Biochemist: The target is the Streptomyces thiol:disulfide interchange protein DsbA.

Target sequence: MWEFFWYGDPHSYAMEPAVRRWAGRQTGVTFVRVPVPFGGPWDAHAQLHFALEALAHADTATMHAVYEAVQHQGRRLADPDEQADFVARLGVDRARYLSVLNSFGVKGQLAAAKAQVRRAGVQRVPTFLVNGKYRSDLKTAGSPAELIRVVERLVVMARAR

Starting minibinder: SNEVFISREETTDPATGTRRIRLQFRRDGKIVTYRLVATPPANPDEDDDEDPIATVTFTSVPA

In silico complex, binder last:
Amino acid sequence: MWEFFWYGDPHSYAMEPAVRRWAGRQTGVTFVRVPVPFGGPWDAHAQLHFALEALAHADTATMHAVYEAVQHQGRRLADPDEQADFVARLGVDRARYLSVLNSFGVKGQLAAAKAQVRRAGVQRVPTFLVNGKYRSDLKTAGSPAELIRVVERLVVMARAR
Amino acid sequence: SNEVFISREETTDPATGTRRIRLQFRRDGKIVTYRLVATPPANPDEDDDEDPIATVTFTSVPA
Repeated sequence: MWEFFWYGDPHSYAMEPAVRRWAGRQTGVTFVRVPVPFGGPWDAHAQLHFALEALAHADTATMHAVYEAVQHQGRRLADPDEQADFVARLGVDRARYLSVLNSFGVKGQLAAAKAQVRRAGVQRVPTFLVNGKYRSDLKTAGSPAELIRVVERLVVMARAR
Repeated sequence: SNEVFISREETTDPATGTRRIRLQFRRDGKIVTYRLVATPPANPDEDDDEDPIATVTFTSVPA
């Protein structure tokens, strides 16, 4: 099951605790988060996320700190040097971050995310894709609670014998 | 999780590709029914995906 998100999106942030709790109750479900690269700050934030993943530092606390920085602390986090200064405050070596950010691994993950967004027809965030076949988002479901219920039933349907 | 899955039934409208899905669960000794609609894209995106991704929502939920 895939979640498409953006650190600059208030709905992605507001839903993160509920999505995490729901996903934590699931067994046998692979849960993947994809930072959406719609250009400009979206791409910069996706690269930030992939760099943190490559450094094994994309944990709950770090993701929350990035959301808070972007949405409530007035930090753009679009410039690599700004990103490096920010993650250094979280204990990530500045030079190591910049090296990973420019790596073929992170560049490859950004390109893959662009292809995944295109293939899934993602037009807004958060968007969920179940079993590679079933997509839903807040516009379709009408509310965060409805969206989680749709996704939950799709997962049950995909697992049914 | 507090409901036990019983059955899935679905029909496809051959003209539109729209799928109507009925899920039945047992909850507190009674059968409860969820109905969903899965709508394929009206036009294929520029992507080369051979398996179209359907947009899904509830059409009805139990009380």

Structural biologist: All structures and binding effects here are predicted by computation, not measured in a laboratory.

Biochemist: What does V to A at position 56 of the binder do?

Structural biologist: Predicted affinity is lower. The edit shrinks a side chain on the fourth strand, but neither this variant nor the starting design docks convincingly, so the cause is unclear.

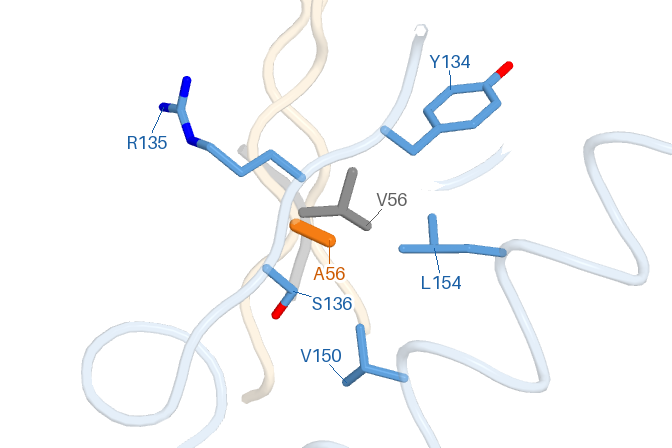
V to A at position 56 near target Y134, V150 and L154, with the old side chain gray, the new one orange and target residues blue. In every panel, a dashed line is a polar contact in that particular model; only those that persist from model to model count as bonds in the text.

Biochemist: And V to Y at position 56?

Structural biologist: Predicted binding is weaker, again without a reliable pose. Both a smaller and a larger residue lose to valine, so its size or strand-favoring branched shape may matter.

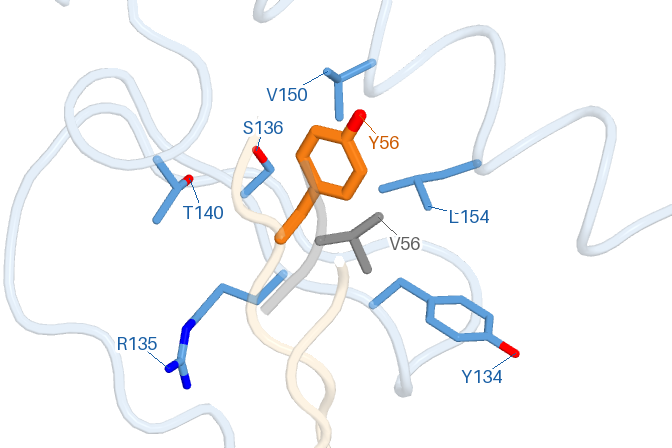
V to Y at position 56, with target Y134, T140, V150 and L154.

Biochemist: What about E to D at position 46?

Structural biologist: The predicted effect is neutral. This loop residue shortens but keeps its charge, and the binder's placement stays uncertain.

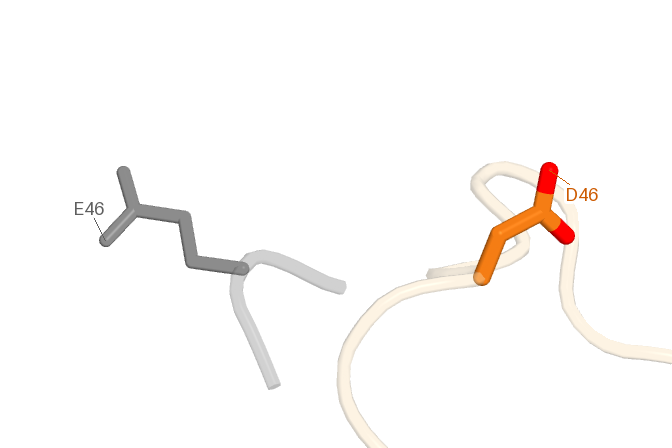
E to D at position 46, with no target residue nearby.

Biochemist: How does E to R at position 3 fare?

Structural biologist: Predicted affinity is lower. The edit reverses a loop charge, though without a dependable pose I cannot identify any repulsion.

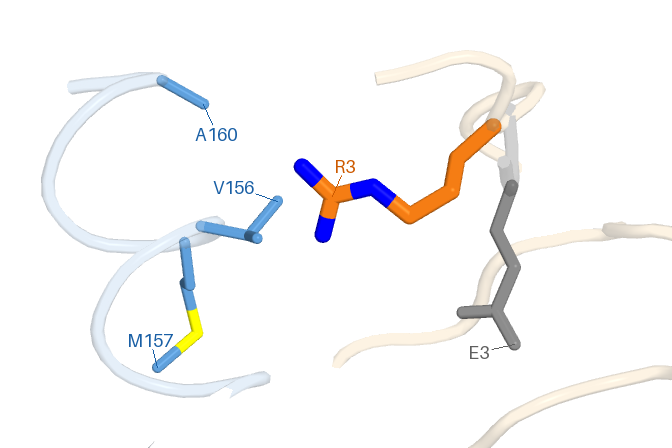
E to R at position 3, with target V156, M157 and A160.

Biochemist: And I to L at position 6?

Structural biologist: Predicted binding is essentially unchanged. The similarly hydrophobic leucine, on the first strand, has no consistent contact with the target. The starting design remains the parent sequence.

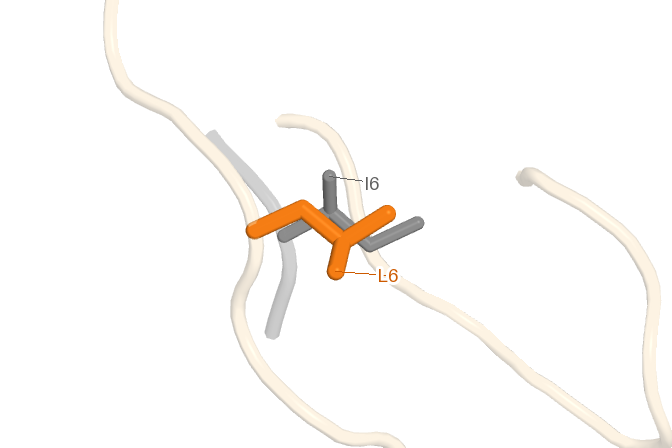
I to L at position 6, with no target residue nearby.

Biochemist: What happens with R to M at position 8?

Structural biologist: Predicted binding is stronger. Where the parent had no trustworthy pose, this variant rests its first-strand methionine against target M157, A160 and R161. An uncharged, flexible chain plausibly suits that partly hydrophobic patch. This becomes the parent sequence.

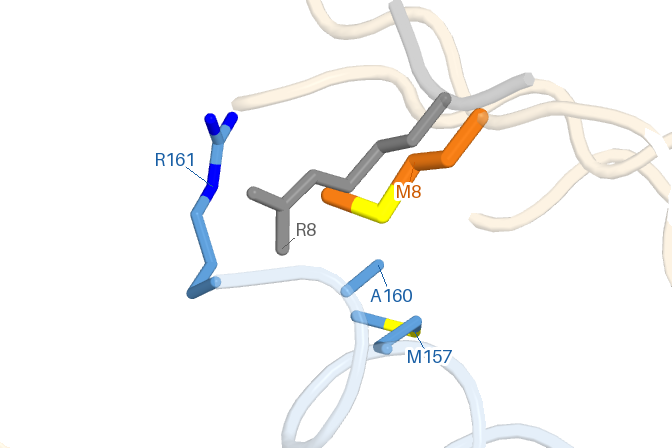
R to M at position 8, with target M157, A160 and R161.

Biochemist: What about D to N at position 51?

Structural biologist: Predicted affinity is about the same. The loop aspartate lies against target K133, while asparagine has no lasting contact. Binder D49 loses its salt bridge to target R119, but binder I53 now meets target R135, perhaps compensating. We keep aspartate.

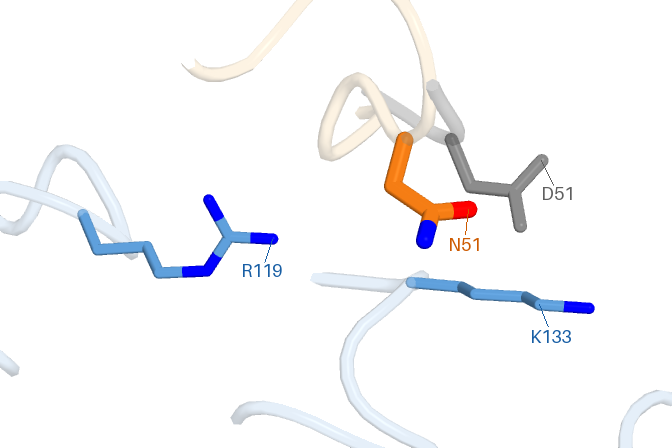
D to N at position 51, with target R119 and K133.

Biochemist: Suppose we combine F to Y at position 5 with L to A at position 23?

Structural biologist: The predicted effect is negative. In the parent, binder F5 touches target V156 and A160, and binder L23 touches target R153 and M157. The variant has no reliable pose. Either the added hydroxyl or the shortened side chain could disturb that hydrophobic packing.

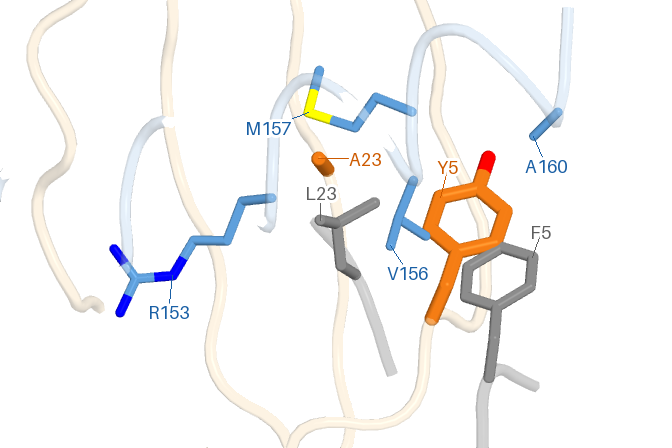
F to Y at position 5 and L to A at position 23, with target R153, V156, M157 and A160.

Biochemist: And V to I at position 37?

Structural biologist: Predicted affinity is higher, and the edit is carried forward. The contacts do not explain it: neither residue on this third strand consistently reaches the target, and binder E10 loses its salt bridge to target R161.

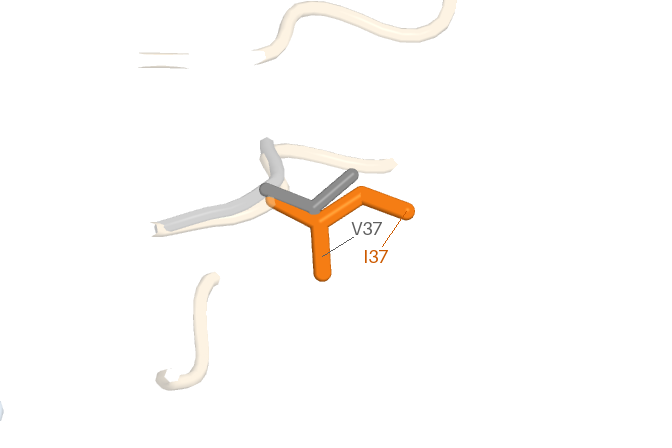
V to I at position 37, with no target residue nearby.

Biochemist: What does F to S at position 58 do?

Structural biologist: It makes predicted binding stronger. Phenylalanine leans on target R149, V150 and R153. Serine instead forms a backbone-to-backbone hydrogen bond with target T140 and bonds to the backbone of A141, so a small polar residue may let the fourth strand settle closer.

Binder R27 gains a salt bridge to target E146, although it also lies against the like-charged R149. Binder F5 loses its packing on target V156 and A160, and binder M8 leaves target M157. Serine joins the parent sequence.

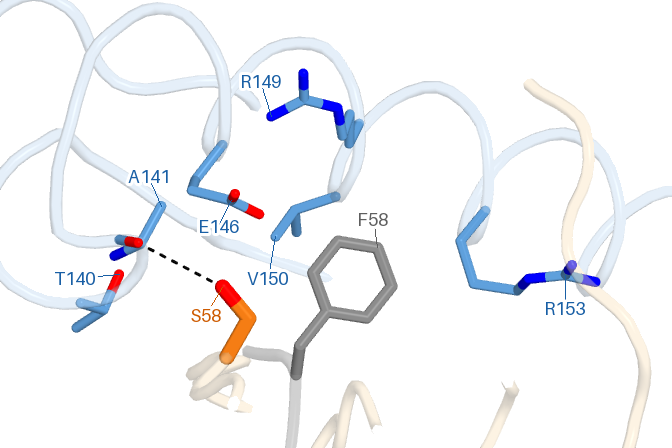
F to S at position 58, with target T140, A141, R149, V150 and R153.

Biochemist: How about D to P at position 49?

Structural biologist: The predicted effect is positive, so proline stays. Neither residue holds a steady target contact here. However, binder D48 gains a salt bridge to target K133, and binder D51 packs against that lysine and bonds to it through the backbone. Proline may stiffen the loop in a useful shape.

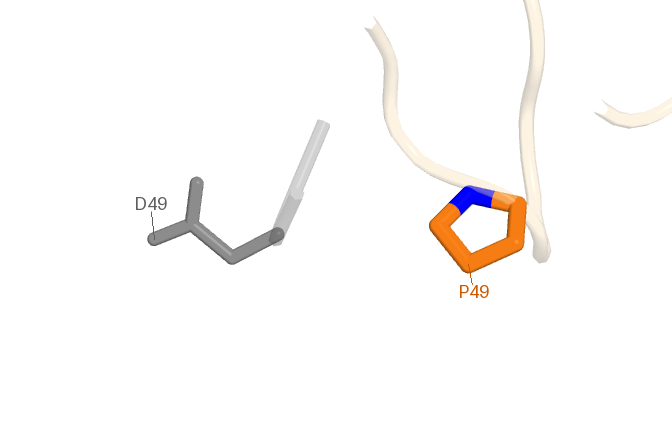
D to P at position 49, with no target residue nearby.

Biochemist: And T to L at position 57?

Structural biologist: Predicted affinity is far lower. Threonine rests on target T140, and with leucine the binder has no dependable placement. Threonine's strand-favoring shape may matter in this particular parent.

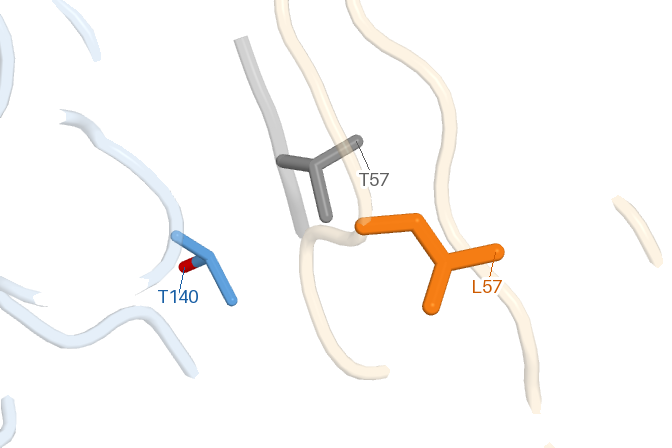
T to L at position 57, with target T140.

Biochemist: What if E to D at position 46 accompanies T to L at position 57?

Structural biologist: Predicted binding is much weaker, and the pose is again uncertain. Binder E46 only grazes target R119 in the parent. The leucine edit alone produces a similar loss, so it is the likelier cause.

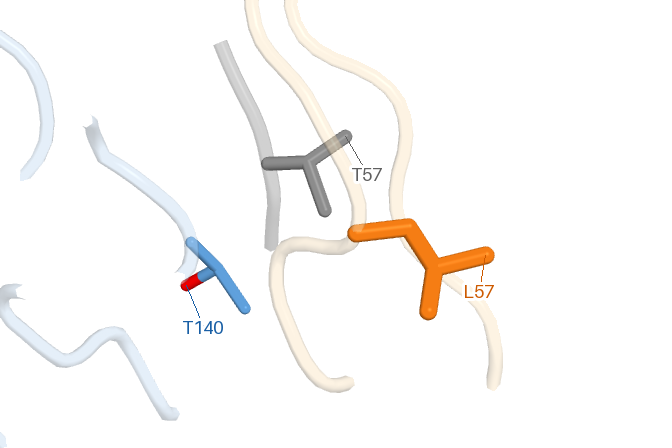
T to L at position 57, with target T140.

Biochemist: What about D to P at position 48?

Structural biologist: The predicted effect is strongly negative. The aspartate's salt bridge to target K133 disappears, and proline offers no steady replacement. Binder D51 also loses its backbone bond to target K133 and its salt bridge to target R161. Removing the charge or constraining the backbone here may displace the loop.

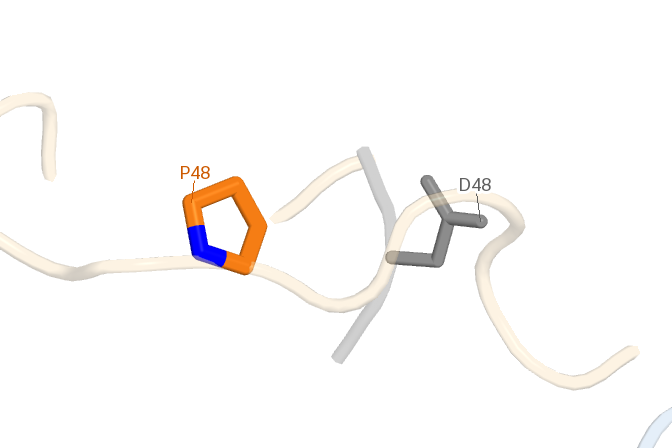
D to P at position 48, with no target residue nearby.

Biochemist: How do I to L at position 6 and M to R at position 8 fare together?

Structural biologist: Predicted affinity is higher, and both edits are kept. Neither position consistently touches the target before or after, so the gain is unexplained. Methionine's earlier packing is already gone, which may be why arginine can return.

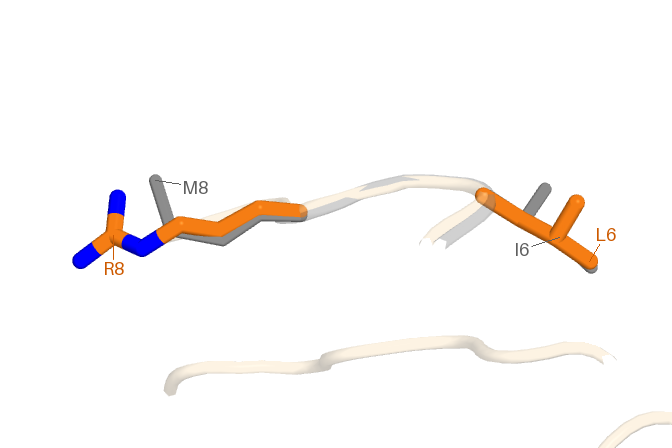
I to L at position 6 and M to R at position 8, with no target residue nearby.

Biochemist: And I to T at position 21, R to L at position 27 and T to L at position 57?

Structural biologist: Predicted binding is stronger, and all three enter the parent sequence. Position 21 stays out of steady contact. Binder L27 only brushes target R149, giving up arginine's salt bridge to target E146 but also its possible repulsion with R149. Binder L57 rests on target T140 as threonine did, while binder S58 loses its bond to target A141.

No single edit can take the credit. Leucine at 57 is evidently tolerated in this background, despite its large predicted cost earlier.

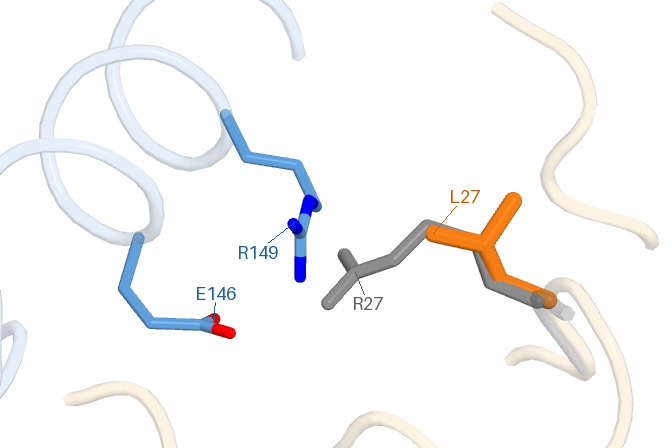
R to L at position 27, with target E146 and R149.

Biochemist: What does F to Q at position 25 do?

Structural biologist: Predicted affinity is far lower. The second-strand phenylalanine packs against target R153, whereas glutamine merely skims target M157 and A160 in a shifted pose. Binder E3, Y34 and L36 lose their contacts with target R153, V150 and M157, respectively. Binder F5, L27 and V32 find new packing, apparently too little to compensate. The ring probably helps position the sheet against the target's helix.

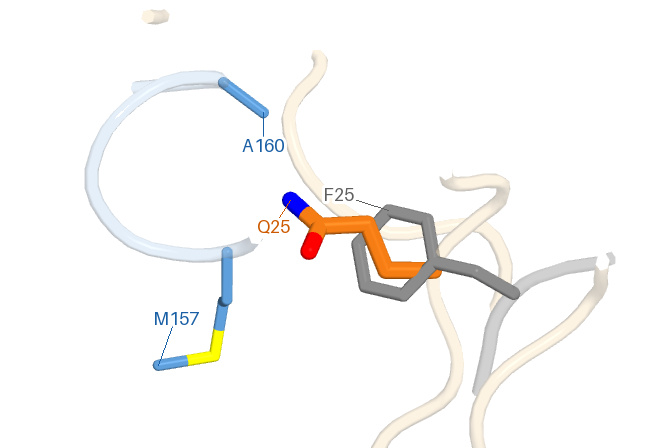
F to Q at position 25, with target M157 and A160.

Biochemist: Which design is best overall?

Structural biologist: The parent sequence holding L6, T21, L27, I37, P49, L57 and S58. Its predicted binding is far stronger than the starting design's, and its modelled interface is confident.

Final sequence: SNEVFLSREETTDPATGTRRTRLQFRLDGKIVTYRLIATPPANPDEDDPEDPIATVLSTSVPA

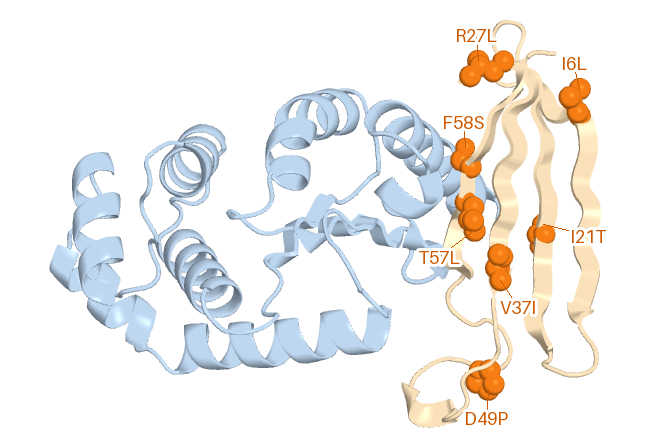
The final complex, with the target pale blue, the binder pale orange and side chains that differ from the start as orange spheres.

Biochemist: So what does this target want from a binder?

Structural biologist: The predictions favor a strand that pairs with the target's own. Binder A54 and V56 make backbone hydrogen bonds along target K133 to S136, binder T55 bonds to target R135, and small, polar S58 extends the pairing to target T140. Valine suits position 56, packing against target Y134, V150 and L154.

They also favor hydrophobic and aromatic side chains around that strand: binder L23 and L36 on target M157, binder F25 and Y34 on target R153, and binder I53 against target A120, K133 and R135. Acidic residues complement the basic rim, with binder E3 meeting target R153 and binder D51 meeting target K133 and R161.

The predictions disfavor alanine or tyrosine at binder position 56, arginine at 3, glutamine at 25 and proline at 48, although proline suits 49. Positions 8 and 57 need judging in context, because the same residue fares differently as the rest of the binder changes.